# Fitting an antibody around a tryptophan loop

A tryptophan, with the largest ring system of any amino acid, sits in a loop at this binding site. It belongs to the target, a DUF2442 domain-containing protein from Bacteroidales, and the binder is an antibody Fv. Every structure and binding outcome here comes from computational prediction rather than measurement.

Target sequence: MALFLYITKTDYLGGLSVKLTFNDGVERTLDFSSFFKKNSHPQYNKYAAPALFKKFKIEGSNIVLGKNWDLMFPVEQLHTGVLL

Starting design: VH: QVQLTESGPGLVAPSQSLSITCTVSGFLLKLAYMHWVRQPPGKGLEWLVVIKTDGKKDYNSALKSRLSISKDNSKSQVFLKMNSLQTDDTAMYYCARWEPMNYWGQGTTLTVSS VL: DIELTQSPATLSVTPGDSVSLSCRASQSVRYYLHWYQQKSHESPRLLIKYATNRASGIPSRFSGSGSGTDFTLSINSVETEDFGMYFCQQTFSKSLTFGGGTKLEIK

Structure prediction before any mutation:
Amino acid sequence: MALFLYITKTDYLGGLSVKLTFNDGVERTLDFSSFFKKNSHPQYNKYAAPALFKKFKIEGSNIVLGKNWDLMFPVEQLHTGVLL
Amino acid sequence: QVQLTESGPGLVAPSQSLSITCTVSGFLLKLAYMHWVRQPPGKGLEWLVVIKTDGKKDYNSALKSRLSISKDNSKSQVFLKMNSLQTDDTAMYYCARWEPMNYWGQGTTLTVSS
Amino acid sequence: DIELTQSPATLSVTPGDSVSLSCRASQSVRYYLHWYQQKSHESPRLLIKYATNRASGIPSRFSGSGSGTDFTLSINSVETEDFGMYFCQQTFSKSLTFGGGTKLEIK
């Protein structure tokens, strides 16, 4: 139970930025632009456009882009505040 | 077009070690959680291990002492090693990309026989 | 480990029937319960994620319900391509587990 991490609140801030609140009270504001600069790939690149990025879903407290989970950010990574 | 392909030895003697490789394409391995799952003939699915994006690992608690997992992000390969094989380790071995397991390889058969 | 018990072990039906498959967890997994289909000689296929969410490309006749310890996969009007094995899986704990499976077969 204490090891289980999940998101309690999600706020889209516009552009490629999201604010997350976790069950331990931690809050993170994440700017995904740096991720897209570092990680170019045909499967991912389209999500750097805010019109597509803003359609992200929260599934199992992961941030997910695309119906087939083209791009996924696990809750543990989101909680660190640092995107790979 | 996400693809996962397992390759392994096919037949191994008891007490030896299994080494199998999952080669992936269509995504960056460094950004994925990768799992191994096995299925004995005619039986159910058994989860073995995960290697996470930061290199941390979680193991099936009953098998932990016999399992190791590693990866080479630059080669898009995940490696499973299992020691001290017995005949009941005979199974199909799958790699899968998690969240949840929406992409599976076709599997590679391991037979453990004298 | 969290044990998942699937029932029934075998379900024999005629195409067009509606069926429910059960998965019970030994302790709460909240909504971290997933369903897979496996046809003969194939890799598993994800059907339902997080108890209720259909995976991409899964027909609407498949639906999932439940939370905590009791979960159901429902197939409304079974089609001939639906026969095979069905497995539940929990991802709530660090040691992931599958249920033993339910075989859906033609009557």

Numbering runs sequentially along each chain instead of following an antibody scheme. Binder residues are marked VH or VL, and unmarked residues are the target's.

At the start, CDR-H3 and CDR-L2 meet at the tryptophan, Trp69. On one side, CDR-H1 lies against Phe35, His41 and Tyr44. On the other, VL reaches Phe4, Glu59 and Gly60. Each variant is made from the running best and compared with it.

## CDR-H3 and its surroundings

The first variant combines VH M34I and VL L96Y, and predicted affinity increases greatly. Neither position holds a lasting target contact before or after, so the effect is probably indirect. In CDR-H3, VH Trp98 gains contact with Met72 while VH Glu99 eases away from Trp69. The branched isoleucine in CDR-H1, the bulkier tyrosine in CDR-L3, or both may reposition that loop. Both changes enter the running best.

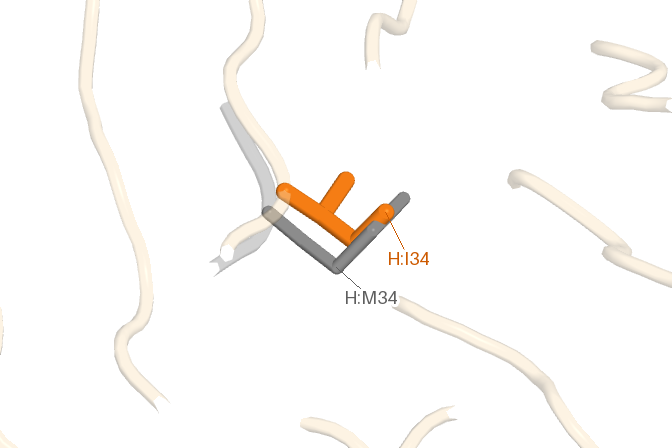
VH M34I, with no target residue near enough to draw; close-ups show old side chains in gray, new ones in orange and target residues in blue. Each close-up shows one of several predicted models, with close polar atoms joined by dashes; some don't hold up in repeat predictions, and the text doesn't count them.

With VH F27W, Y33F, E99Y and Y103W, predicted affinity decreases sharply. VH Trp27 reaches Gln43 and Asp70, and VH Tyr99 settles against Trp69. However, VH Phe33 lacks the hydroxyl that bonded to Glu76, VH Leu28 loses its backbone hydrogen bond to Tyr44, and VH Trp98 leaves Trp69. The added aromatic bulk seems to displace more useful contacts than it makes.

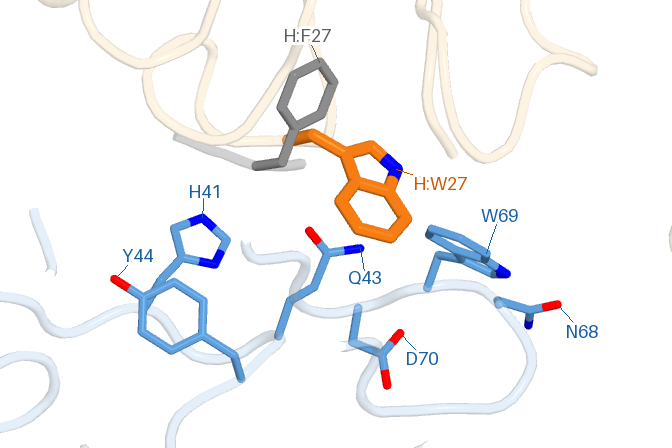
VH F27W beside target His41, Gln43, Tyr44 and Asp70.

Next come VH K30R and W98Y with VL R30S and R54L. Predicted affinity increases. VH Arg30 keeps the lysine's hydrogen bond to Asn39, and VH Tyr98 covers Trp69 and Met72 as the tryptophan did. VL Ser30 gives up faint contacts with Phe4 and Tyr6, VL position 54 stays off the target, and the salt bridge from VH Lys52 to Glu76 disappears. These contacts do not explain the gain. All four changes are carried forward.

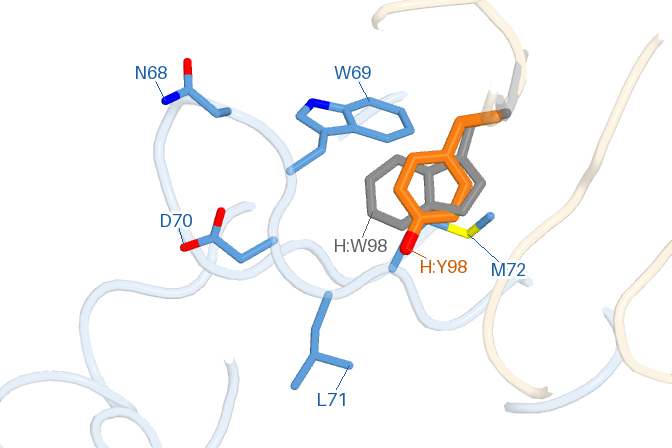
VH W98Y with target Trp69, Met72 and their neighbors.

A variant carrying VH R30K, I34M, D58N and Y98E shows a large decrease in predicted affinity. It yields no reliable binding geometry, so its contacts cannot be read. A charged glutamate is a plausible misfit against nonpolar Trp69 and Met72, especially with Asp70 nearby, though it is only one of four changes.

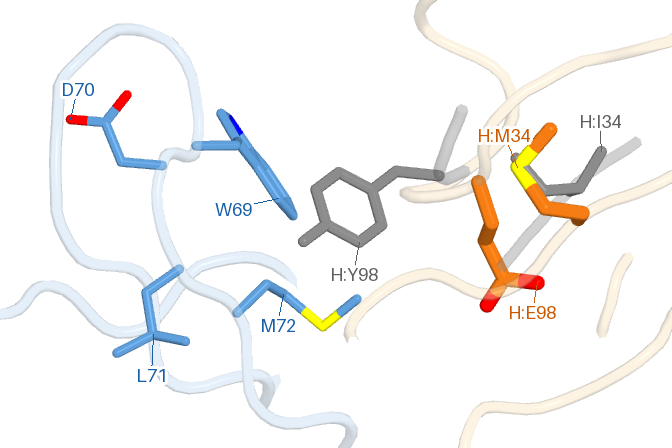
VH Y98E and I34M near target Trp69, Asp70, Leu71 and Met72.

Predicted affinity decreases when VH R30K, I34M and Y98Q are combined with VL Y96L. VH Gln98 still touches Trp69 and Met72, and VH Lys30 still bonds to Asn39, but VH Thr53 loses Leu84. An amide offers less nonpolar surface than a ring, and the variant also undoes both changes from the first. Either could account for the loss.

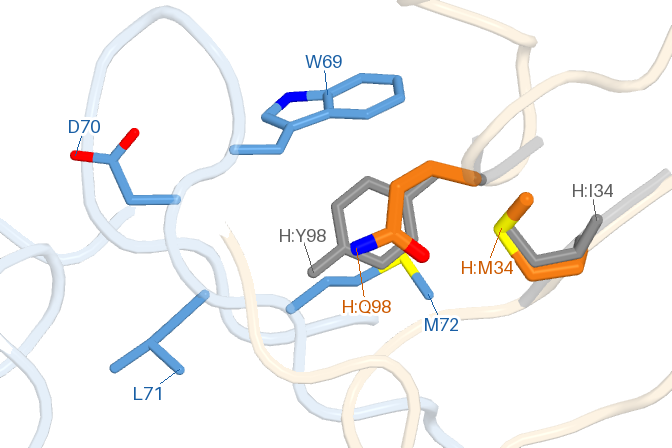
VH Y98Q and I34M near target Trp69 and Met72.

## The flanks at Phe4 and Tyr44

VL Y31T and F92V leave predicted affinity essentially unchanged. VL Tyr31 only grazed Gly60, and the threonine does not reach it. In CDR-L3, VL Val92 rests against Phe4 as the phenylalanine did. VL Ser30 also meets Phe4, VL Tyr32 bonds to the Gly60 backbone, and VH Tyr103 moves closer to Asn68. This edge appears to tolerate smaller side chains, but the running best stays as it is.

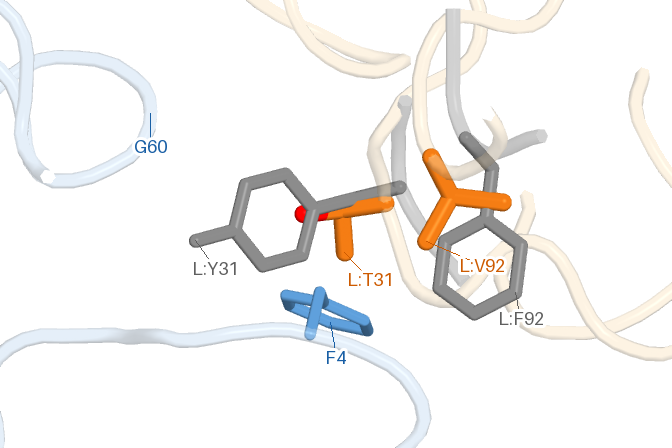
VL F92V and Y31T with target Phe4 and Gly60.

On the opposite flank, VH G26D and L28T bring a steep decrease in predicted affinity. VH Leu28 lay against His41 and Tyr44, with a backbone hydrogen bond to the latter. The shorter, more polar threonine only brushes them and loses the bond, while VH Asp26 scarcely reaches Gln43. Lost nonpolar contact is a likely cause, although replacing a flexible glycine could also distort CDR-H1.

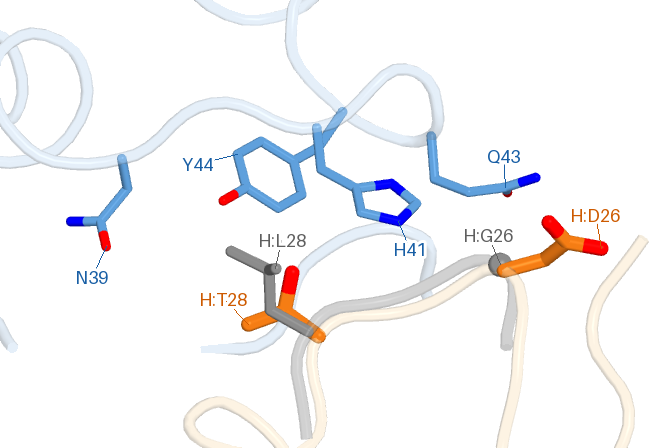
VH L28T and G26D beside target Asn39, His41, Gln43 and Tyr44.

## Around Trp69 and Met72

Pairing VH R30K, I34M and Y98W with VL T91S decreases predicted affinity substantially. VH Trp98 now has no lasting hold on the target, VH Arg97 loses its bond to the Trp69 backbone, and VH Glu99 returns to Trp69. The arrangement resembles the start, which also had VH Met34. This suggests that VH Ile34 helps present the tryptophan, though the other changes prevent a firm conclusion.

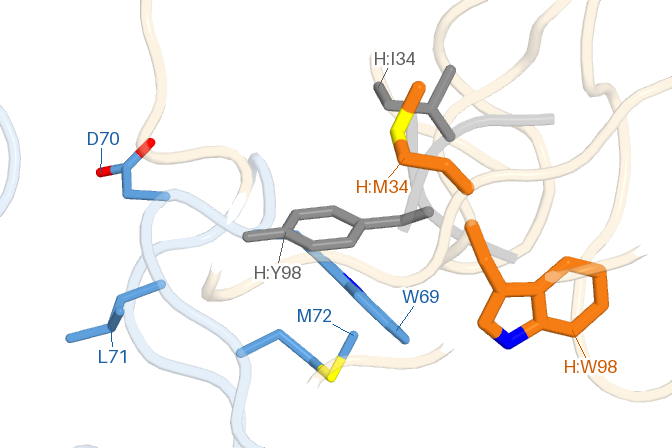
VH Y98W and I34M near target Trp69, Leu71 and Met72.

For VH Y98H and Y103I with VL Y32S and Y50W, predicted affinity decreases strongly. The antibody shifts on the target, though VH His98 retains Trp69 and Met72. VL Ser32 loses the tyrosine's contacts with Phe4 and Gly60, and VL Trp50 keeps Glu59 and Gly60 but lets go of Trp69. Glycine has no side chain, so flat rings can lie close to it, and the two VL tyrosines may help seat the antibody this way.

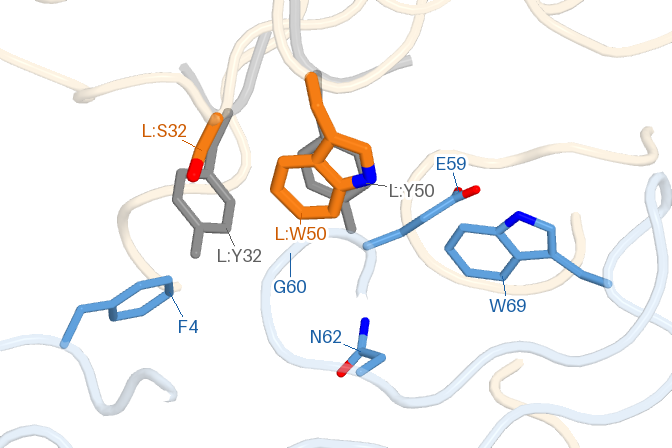
VL Y50W and Y32S with target Phe4, Glu59, Gly60 and Trp69.

Another variant joins VH R30S and Y98V to VL Y32W and N53G. The decrease in predicted affinity is large, and the complex cannot be modelled with confidence. Serine may be too short to reach Asn39 and valine too small to span Trp69 and Met72, while tryptophan could crowd Phe4 and Gly60.

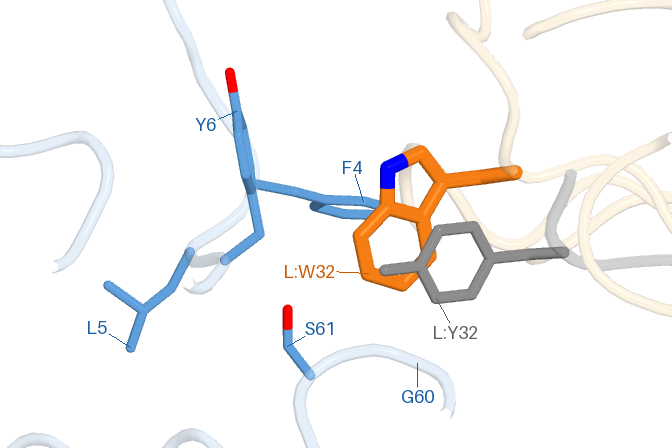
VL Y32W beside target Phe4, Tyr6 and Gly60.

VH L28Y, R30L and L31F, together with VL Y50R, also decrease predicted affinity greatly. No dependable placement emerges. In the running best, VH Leu31 nestles among Phe35, Asn39, Tyr44 and Leu84, where a rigid ring may not fit. VH Leu30 has no side-chain donor for Asn39, and VL Arg50 removes a ring from Trp69 and Gly60.

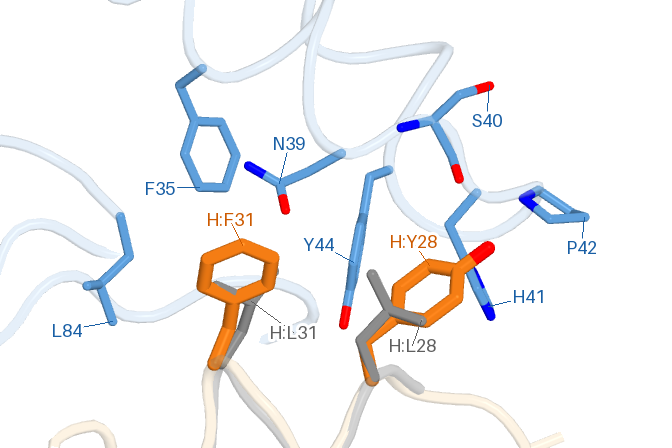
VH L31F and L28Y laid onto the earlier design's pose, near target Phe35, His41, Tyr44 and Leu84.

Predicted affinity decreases markedly with VH R30K, A32T and Y98I plus VL Y96L, and the binding mode is uncertain. Isoleucine is nonpolar but lacks the flat face that tyrosine offered Trp69 and Met72. VH Ala32 and VL Tyr96 made no lasting target contact, yet changing them could disturb the loops from behind.

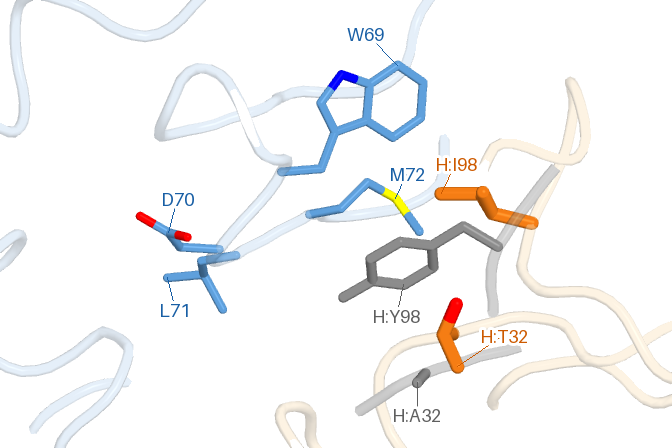
VH Y98I and A32T near target Trp69, Leu71 and Met72.

## The polar neighbors of Trp69

The combination of VH Y98K, N102S and Y103K with VL S56R produces a large decrease in predicted affinity. Its position on the target is unresolved. Previously, VH Asn102 bonded to the Asn68 backbone, while VL Ser56 bonded to Asn68 and touched Lys67. The variant alters both partners and adds three positive charges around a loop that already carries a lysine, which may be repulsive.

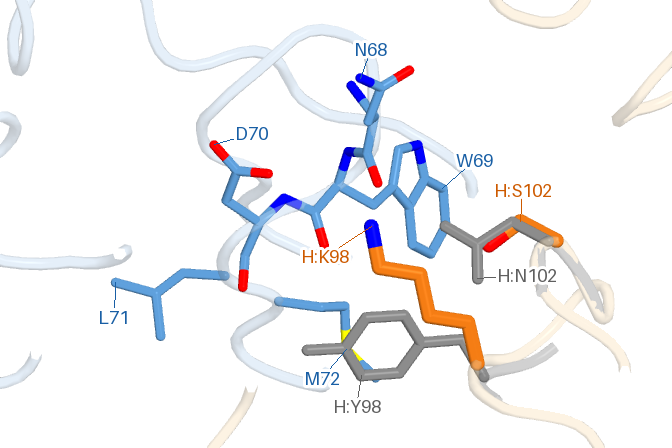
VH Y98K and N102S laid onto the earlier design's pose, with target Asn68, Trp69 and Met72.

With just VH R30S and VL K49H, predicted affinity decreases steeply. VH Ser30 loses the hydrogen bond to Asn39. In the framework, VL His49 still touches Trp69 but gives up the lysine's salt bridge to Glu59, as expected of a shorter, mostly neutral side chain. New hydrogen bonds from VL Tyr32 to the Gly60 backbone and from VL Tyr50 to Asn62 apparently do not compensate. Which loss matters more remains open.

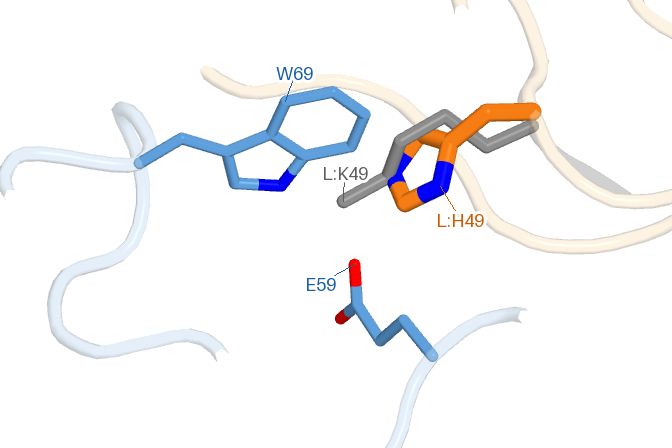
VL K49H with target Glu59 and Trp69.

VH F27I and VL S56D give a large decrease in predicted affinity, with no trustworthy model of the complex. Aspartate might seem a natural partner for Lys67, but it cannot donate a hydrogen bond to Asn68 as serine can. VH Phe27 only skimmed His41 and Tyr44, so any harm there may come through the shape of CDR-H1.

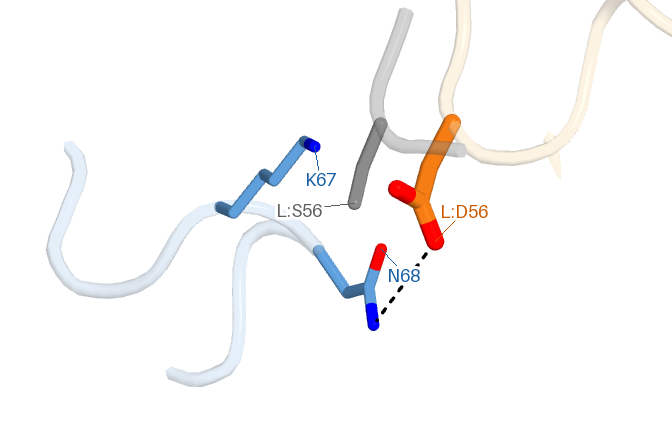
VL S56D beside target Lys67 and Asn68.

When VH R97T accompanies VH Y98F, predicted affinity decreases heavily. Again the antibody finds no convincing position. VH Arg97 hydrogen-bonded to the backbone of Asn68 and Trp69, which a short threonine is unlikely to reach. Phenylalanine removes only a hydroxyl, so the arginine is the stronger suspect, though neither change is tested alone.

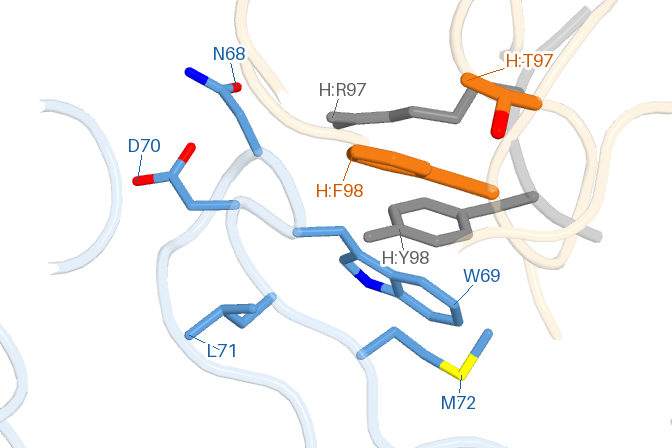
VH Y98F and R97T laid onto the earlier design's pose, near target Asn68, Trp69 and Met72.

## CDR-H1 against Phe35 and Tyr44

Combining VH L28N, L31I and Y33K with VL Y50L leads to a major decrease in predicted affinity. The model is too uncertain to assign contacts. Asparagine puts a polar group where leucine met His41 and Tyr44, and isoleucine branches differently beside Phe35. The other changes remove rings that covered Met72 and Pro74 on one side and Trp69 and Gly60 on the other.

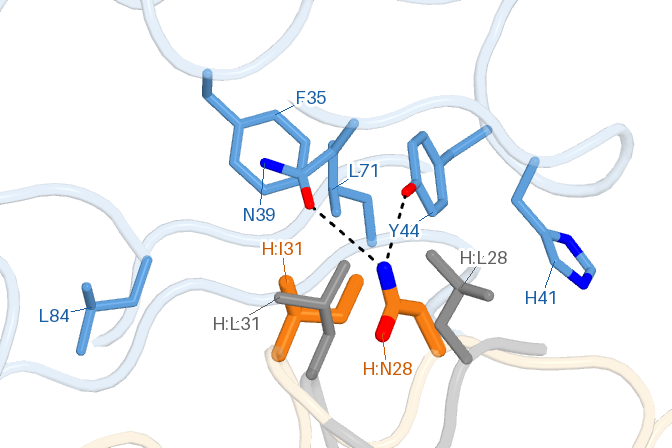
VH L31I and L28N with target Phe35, His41, Tyr44 and Leu84.

VH L31S, E99W and N102H with VL Y31N decrease predicted affinity by a wide margin. VH Ser31 keeps Tyr44 but loses Phe35, Asn39 and Leu84, and VL Ser56 no longer bonds to Asn68. VH Trp99 hardly engages Trp69 despite its size. VH His102 trades the Asn68 backbone bond for contact with Asn68 and Trp69, including a hydrogen bond to the latter. Further bonds form to Gln77 and the Lys67 backbone, but they seem a poor exchange for the leucine's nonpolar fit.

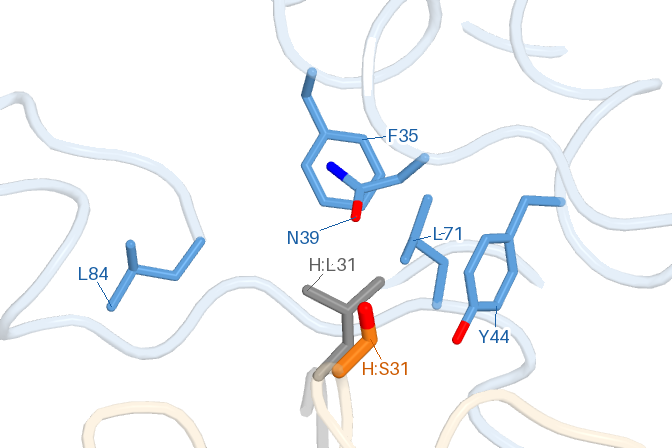
VH L31S among target Phe35, Asn39, Tyr44, Leu71 and Leu84.

## What this target wants

The best design overall is the third variant, carrying VH K30R, M34I and W98Y and VL R30S, R54L and L96Y. Its interface is modelled with confidence, and its predicted affinity is far above that of the start.

Final design: VH: QVQLTESGPGLVAPSQSLSITCTVSGFLLRLAYIHWVRQPPGKGLEWLVVIKTDGKKDYNSALKSRLSISKDNSKSQVFLKMNSLQTDDTAMYYCARYEPMNYWGQGTTLTVSS VL: DIELTQSPATLSVTPGDSVSLSCRASQSVSYYLHWYQQKSHESPRLLIKYATNLASGIPSRFSGSGSGTDFTLSINSVETEDFGMYFCQQTFSKSYTFGGGTKLEIK

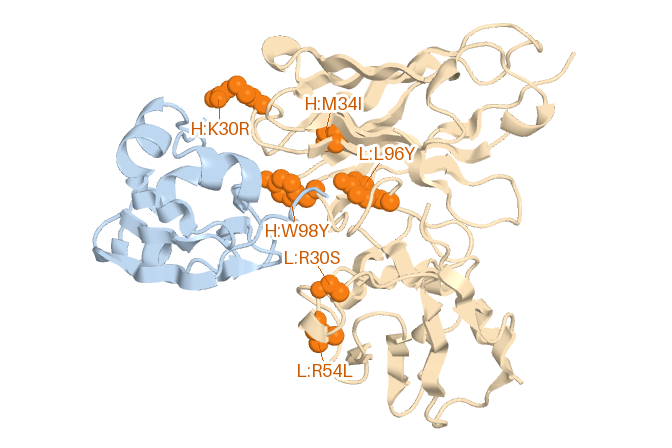
The whole final complex, with the target in pale blue, the binder in pale orange and side chains that differ from the start as orange spheres.

Every variant changes several residues, so these preferences are inferred from combinations. Around Trp69, the predictions favor tyrosines at VH 98 and VL 50, backed by hydrogen bonds to the target's loop from VH Arg97, VH Asn102 and VL Ser56. VL Lys49 supplies the positive charge for Glu59.

On the flanks, they favor leucines at VH 28 and 31 against the Tyr44 patch, a long hydrogen-bond donor at VH 30 for Asn39, and tyrosines at VH 33 over Met72 and Pro74 and at VL 32 over Phe4 and Gly60. Behind the interface, VH Ile34 and VL Tyr96 are favored as a pair. VL positions 31 and 92 appear more forgiving.

The predictions argue against charged or aliphatic residues at VH 98, polar replacements for the CDR-H1 leucines, shortening VH Arg97 or VL Lys49, and adding bulky rings at the expense of established contacts.